Fitting a nanobody to a Kp4 domain surface

A surface that mixes aromatic rings with small polar groups poses two problems at once: a binder must cover the hydrophobic parts while replacing the hydrogen bonds that the polar parts made with water. This site, on a killer toxin Kp4 domain-containing protein from Aspergillaceae, set tryptophan, isoleucine and proline among amides and hydroxyls, across both strands and loops.

Target sequence: MKSIAFLLLAVPLSLADNCRPNIQYCGYNLLKRGNYYAQINDALRDANQPTDETHVDQGLFWCTGGANGEITFISFCQSGCHDGGTGRSDWCN

Starting nanobody: QVQLVESGGGLVQAGGSLRLSCTASGYTGKFFSMAWYRQAPGKERELVAAIHIKGVTFYADSVKGRFTISRDNTKNTVSLQMDSLKPEDTAVYYCNAEILSRNSGRPYEFWGQGTQVTVSS

Predicted starting complex, target first:
């Protein structure tokens, strides 16, 4: 039986990218970008919105920045939220 | 055509105050966001403050508590009150504004020509 030295696996933490201030994001784009699920739910609750999967994904949020990449709920995109592409705001259809 | 015109820049001593103003012309709707960026020599342009049409604001950490952004939606004007100015605030300040296209909702961005702010020690 070989003694296995514990290699400290430097599993890079998936560095969550904070949102860019002054950009609007669909919820699904925030989820791709980083660990936003809790912030999205909090923003939805604070705006008295449902927190189901559709509202999480198709909500539109404005990045206010800060140390945690904070967001504010803007609207629910009833016809879907459109991905505006890298570096540009998303919008409701 | 939309034009953004900045005013209020100048030379001021450290600890002083300036108020920047930016007015849009050639557009009768409302911008969903208006913002101030700055660029010092040899540095990248950085976002200083922004205000969304819903009233939510952003401030860079370096200016929090010293700068105040405000907007007048009836005039498409954004202002930046800059208090307790430091030499590090020396830069060209640019007005930025975005609209959503009526047809597609796609964002459309505009920039002013910039105004110099110089803070002497």
């Amino acid at each position: 039986m070989k003694s296995i030295a514990f290699l400290l696996l430097a599993v890079p933490l998936s560095l969550a990218d904070n949102c860019r201030p002054n950009i609007q994001y669909c919820g699904y784009n925030l989820l791709k970008r980083g660990n936003y699920y809790a912030q999205i739910n909090d923003a939805l609750r604070d705006a008295n919105q449902p927190t189901d999967e559709t509202h999480v994904d198709q909500g539109l949020f404005w990045c206010t920045g800060g140390a945690n990449g904070e967001i504010t709920f803007i609207s629910f995109c009833q016809s879907g939220c459109h991905d505006g592409g890298t570096g540009r705001s998303d919008w409701c259809n | 055509q939309v034009q953004l015109v900045e005013s209020g820049g100048g030379l001021v001593q450290a600890g002083g105050s300036l108020r920047l103003s930016c007015t849009a012309s050639g557009y009768t709707g409302k911008f969903f966001s208006m913002a101030w960026y700055r660029q010092a020599p040899g540095k990248e342009r950085e976002l200083v403050a922004a205000i969304h049409i819903k009233g939510v604001t952003f401030y860079a950490d370096s200016v929090k508590g010293r700068f105040t952004i405000s907007r007048d939606n009836t005039k498409n004007t954004v202002s930046l009150q800059m208090d307790s100015l430091k030499p590090e605030d020396t830069a060209v300040y640019y007005c930025n504004a975005e609209i959503l296209s009526r047809n597609s909702g796609r964002p459309y961005e505009f920039w002013g020509q910039g105004t110099q702010v110089t803070v002497s020690s």

All structures and binding effects described here were computed, and experiments would be needed to confirm them. Numbering is sequential along each chain, and residues belong to the nanobody unless assigned to the target.

In the starting model, the first binding loop, CDR1, met target N22 and Q24. CDR2 covered the strands around target W62, and CDR3 reached the loop bearing target W91. Each candidate was made from the best design so far, called the baseline, and compared with it.

1. N96V with S104H was predicted to weaken binding. N96 had only grazed target N22, and valine made no lasting contact. Position 104 lost its backbone hydrogen bond to target W91, while R106 and P107 stopped packing against that ring. New packing by F32 and H52 apparently could not offset the looser hold on the tryptophan.

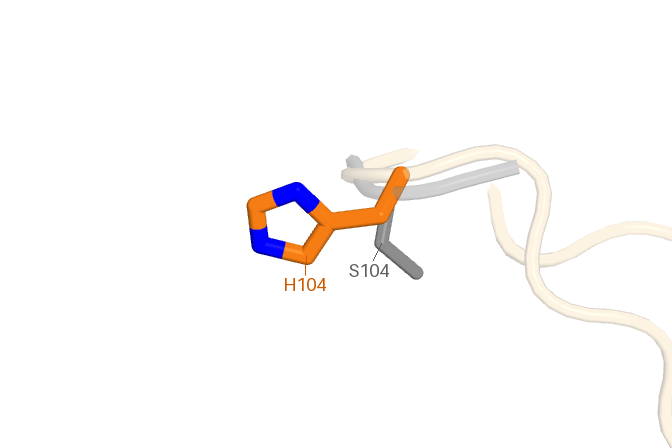
Close-up of S104H, with the old binder laid onto the new pose, the old side chain gray and the new one orange; target residues, blue elsewhere, are too distant to appear. In every panel, a dashed line is a polar contact in that particular model; only those that persist from model to model count as bonds in the text.

2. I51T with G105L left predicted binding about the same. Threonine, like isoleucine, only brushed target W62, and L105 found no steady partner. The pose shifted, gaining packing at target Q24, R88 and S89 while losing some at target P21, N22 and W91. These changes may have cancelled out, and the baseline was kept.

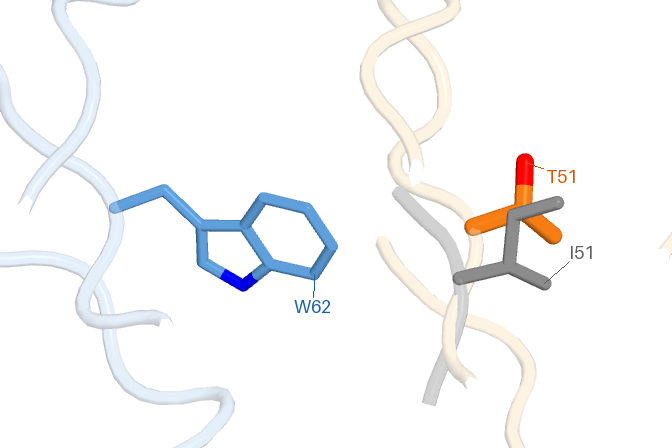
I51T beside target W62.

3. K54G, E98D and R106I together were computed to be strongly unfavorable. K54 had rested against target I74 and R106 against target W91, with E98 at the edge of the interface. The candidate could not be placed reliably, so any benefit from removing a positive charge near target R88 was presumably outweighed.

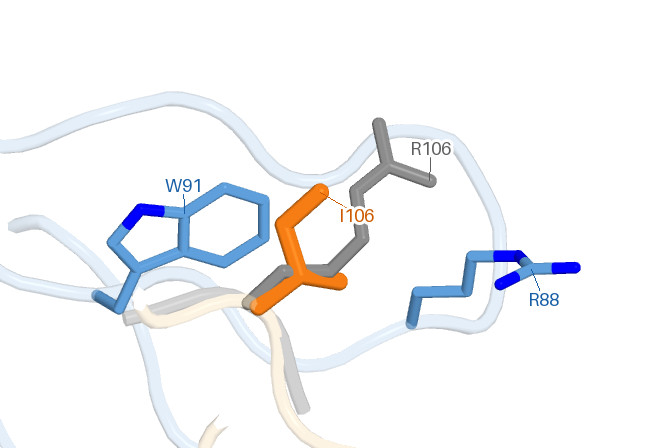
R106I with target R88 and W91.

4. With I51N, R106K and P107A, the modelled interface deteriorated sharply, leaving no trustworthy pose. Lysine preserved the charge at 106 but lacked the flat guanidinium group that can lie against an aromatic ring. Alanine replaced a rigid proline that had met target S89 and W91. Either mutation could have loosened CDR3, although I51N could also have contributed.

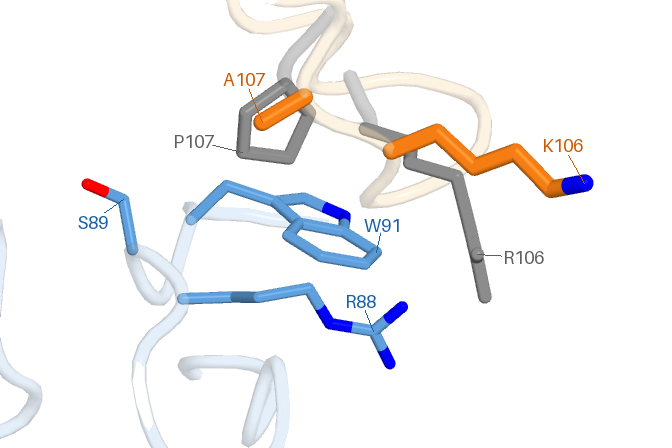
R106K and P107A laid onto the baseline pose, with target R88, S89 and W91.

5. The combination S33N, K54D and V56M was predicted to destabilize the complex severely. In the baseline, S33 hydrogen-bonded to target N22, K54 lay against target I74, and V56 fitted against target W62 and T72. No dependable arrangement emerged. Crowding at 33 or 56, or a carboxylate beside the target's isoleucine, were possible causes.

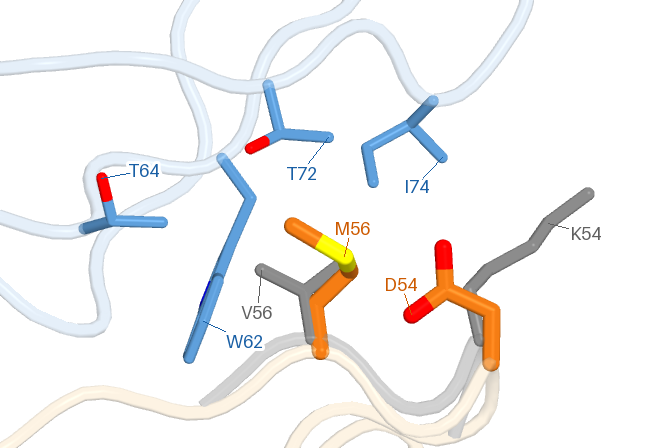
V56M and K54D laid onto the baseline pose, with target W62, T64, T72 and I74.

6. F58W with R106L was computed to be unfavorable. The new tryptophan hydrogen-bonded to target T64 but gave up the phenylalanine's packing against target P21 and G65. Positions 106 and 107 also lost their hold on target W91. L100 and R102 met that ring instead, and Y108 reached target R88, but this seemed a poor exchange.

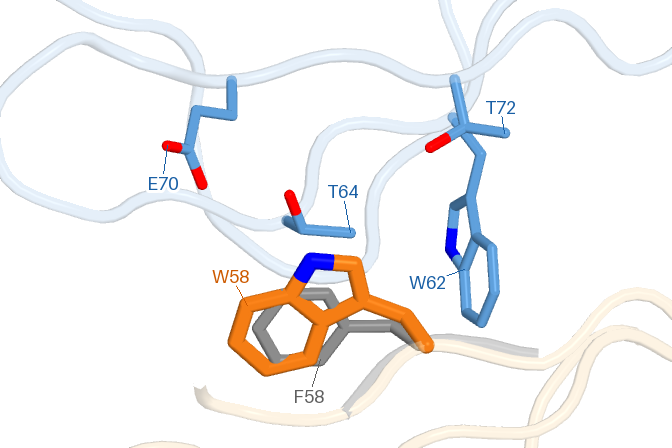
F58W with target W62, T64, E70 and T72, the old binder laid onto the new pose.

7. A35E and T57D were predicted to weaken binding greatly. The original residues had made only glancing contacts, A35 with target N22 and T57 with target W62 and T64. The new pose was too uncertain to interpret, but carboxylates are costly to remove from water, and these neutral neighbors offered no compensating charge.

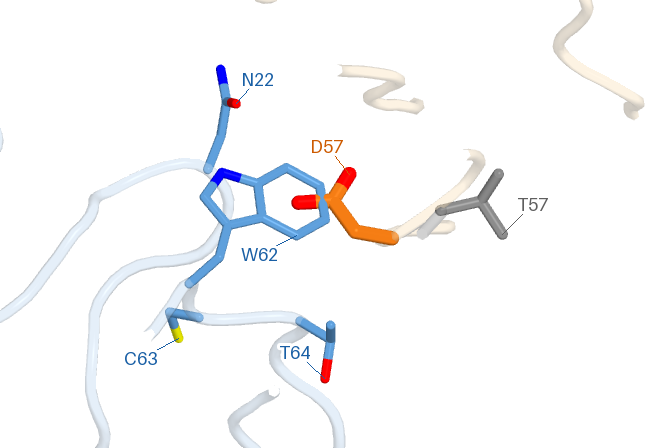
T57D laid onto the baseline pose, near target N22, W62, C63 and T64.

8. After S33H, V56F and P107Y, the modelled interface deteriorated badly, and no reliable placement was found. Each mutation put an aromatic ring where a compact residue had met the target: S33 at target N22, V56 at target W62 and T72, and P107 at target S89 and W91. Excess bulk was a plausible explanation.

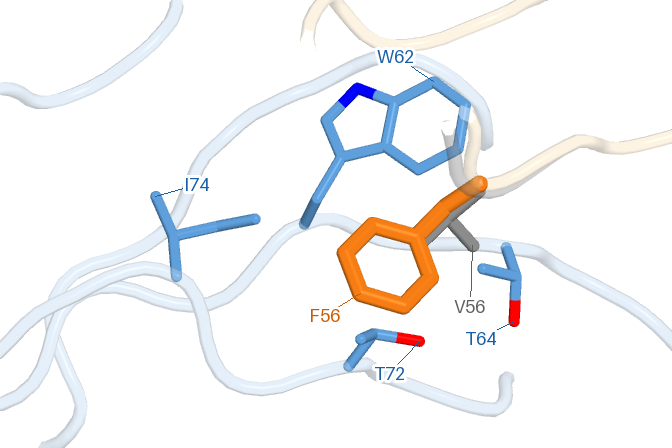
V56F laid onto the baseline pose, among target W62, T64, T72 and I74.

9. F32I with G105R was predicted to stabilize the complex, and this candidate became the baseline. Isoleucine touched target Q24 more lightly than phenylalanine had, while H52 gained packing against that glutamine. R105 kept a marginal contact with target W91 and just reached target N93. A smaller residue at 32 may have let H52 settle closer, but neither mutation was tested alone.

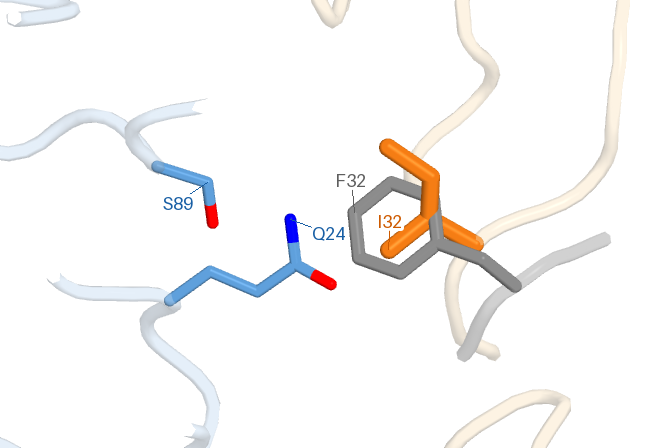
F32I with target Q24 and S89.

10. S33R, K54R and L100P were computed to be highly unfavorable, with no credible pose. Arginine was far larger than the serine that had bonded to target N22, and it also changed the shape of the side chain against target I74. L100 had only skimmed target W91, but proline there might have distorted CDR3.

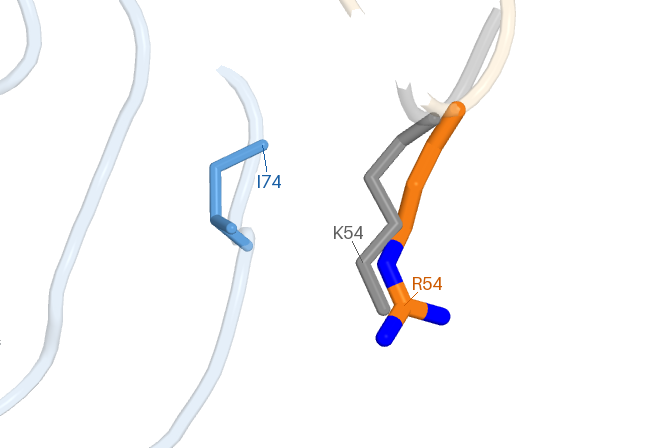
K54R laid onto the baseline pose, beside target I74.

11. With K30S, V56A and S104T, the modelled interface improved, and all three mutations were carried forward. Positions 30 and 104 had no steady target contact in either the baseline or the candidate. A56 stayed against target W62 but lost target T72. Meanwhile, K54 gained a hydrogen bond to the backbone of target I74, and F58 gained packing against target G65. Trimming position 56 may have helped seat CDR2, although indirect effects of the other mutations remained possible.

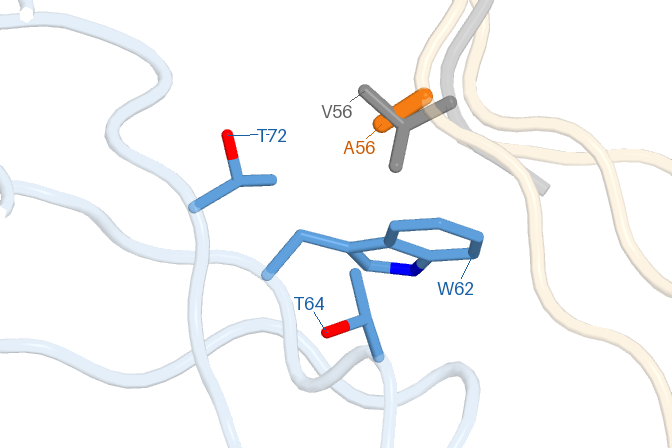
V56A with target W62, T64 and T72.

12. I32V with L100Q was predicted to strengthen binding, giving a new baseline. Valine preserved the packing that I32 had by then established against target Q24. Glutamine touched target W91 less than leucine had, and R105 lost a backbone hydrogen bond to the same residue. These contacts did not explain the gain.

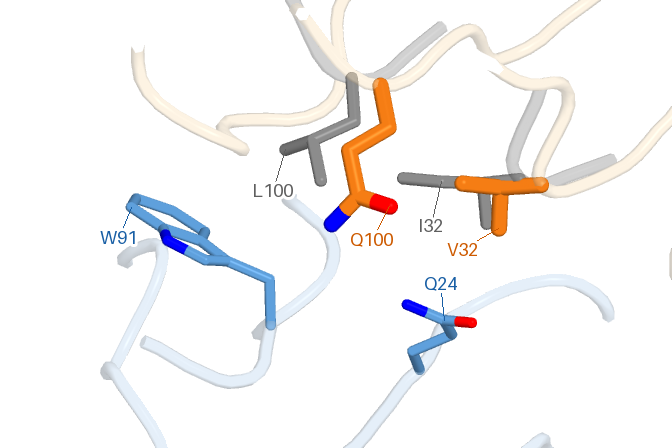
I32V and L100Q with target Q24 and W91.

13. I51W, H52L and K54F were predicted to destabilize the complex greatly. H52 had hydrogen-bonded to target Q24 while lying against target W62 and I74, and K54 had bonded to the backbone of target I74. The candidate's placement was uncertain, but leucine and phenylalanine side chains could supply neither bond, and tryptophan added considerable bulk next door.

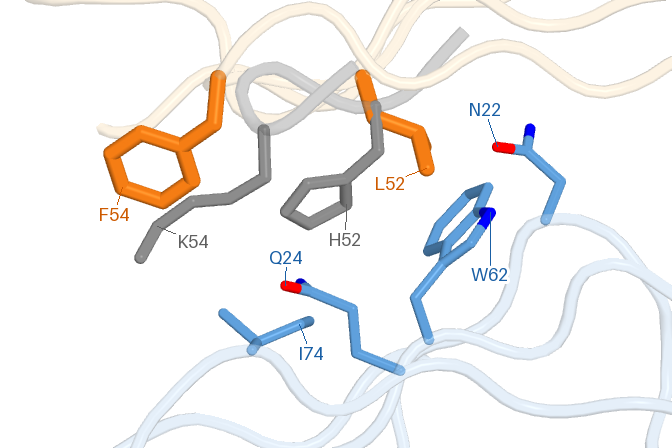
H52L and K54F with target N22, Q24, W62 and I74.

14. H52Y with R106F was computed to be very unfavorable, and no convincing pose resulted. Although aromatic and polar, tyrosine may have been too long to reproduce the histidine's bond to target Q24. The simultaneous replacement of R106, which had rested on target W91, prevented a clean attribution.

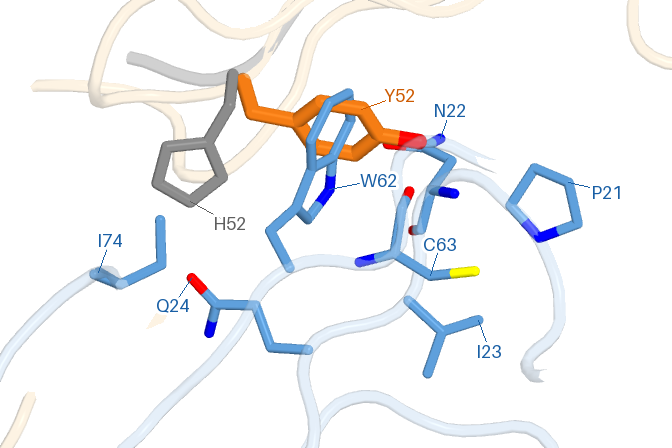
H52Y laid onto the baseline pose, with surrounding target residues including N22, Q24, W62 and I74.

15. I51Y and P107R were predicted to weaken binding substantially. Position 51 still only brushed target W62, while R107 kept the packing against target W91 and added a hydrogen bond to target Q24. The contacts therefore left the loss unexplained. A more flexible CDR3 or strain around the tyrosine might have been responsible.

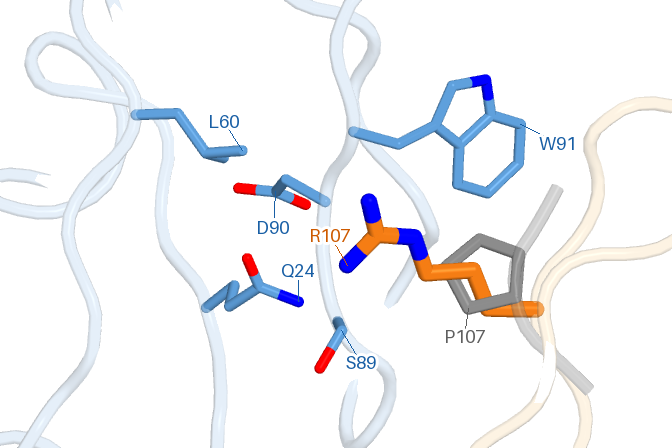
P107R with target Q24, L60, S89, D90 and W91.

16. With E98N and R106H, the modelled interface deteriorated severely. In this baseline, E98 hydrogen-bonded to target S89. The shorter, neutral asparagine lost that bond and merely grazed target N22, whereas H106 remained against target W91. The missing bond was a likely contributor, although histidine may also have been a poorer partner for the ring.

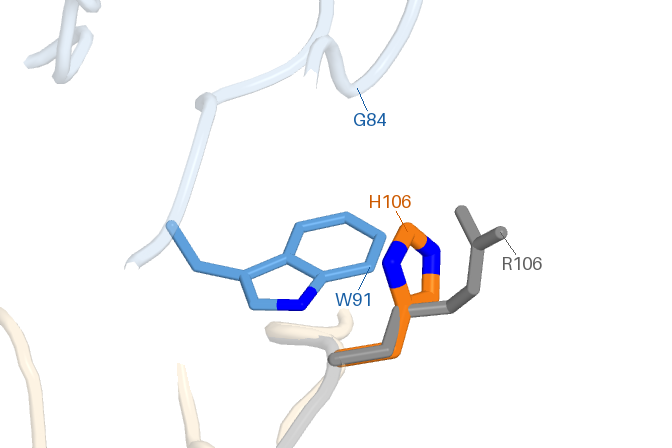
R106H with target G84 and W91.

17. S33G, A35Y and A50S were predicted to destabilize the complex strongly, and the binder could not be positioned with confidence. All three original residues had bordered target N22, with A50 also against target W62. Removing a hydrogen-bonding hydroxyl, adding a large ring and making a packing residue polar probably disrupted this close fit.

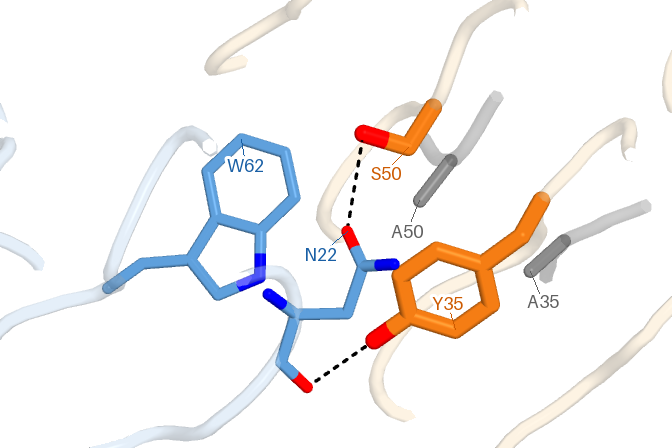
A50S and A35Y with target N22 and W62.

Candidate 12 was the best design overall. It carried K30S, F32V, V56A, L100Q, S104T and G105R, had a confidently modelled interface, and was computed to be far more favorable than the starting nanobody.

Final nanobody: QVQLVESGGGLVQAGGSLRLSCTASGYTGSFVSMAWYRQAPGKERELVAAIHIKGATFYADSVKGRFTISRDNTKNTVSLQMDSLKPEDTAVYYCNAEIQSRNTRRPYEFWGQGTQVTVSS

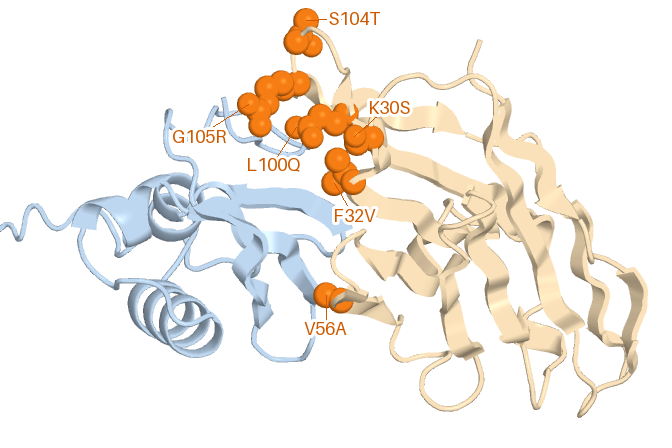
The whole final complex, with the target pale blue, the binder pale orange and the side chains that differ from the start as orange spheres.

Against this target, the predictions favored compact side chains around a few well-placed rings and hydrogen bonds. Target N22 was met by the small hydroxyl of S33 and the methyl group of A50. H52 supplied a polar ring that bonded to target Q24 and covered target W62 and I74, while K54 offered both packing and a bond to the backbone of target I74. Hydrophobic L47 and F58 covered target P21, with F58 extending to target T64 and G65. Smaller nonpolar residues at 32 and 56 accompanied the gains.

On the target's loop, the favored model placed the carboxylate of E98 at target S89, the long polar R105 at target C92 and N93, and R106 and the rigid P107 against target W91. The predictions disfavored combinations that added bulk at 33, 35, 51 or 56, introduced acids at 35, 54 or 57, or replaced S33, H52, K54, E98, R106 or P107. Because every candidate carried several mutations, these preferences remained inferences about the individual positions.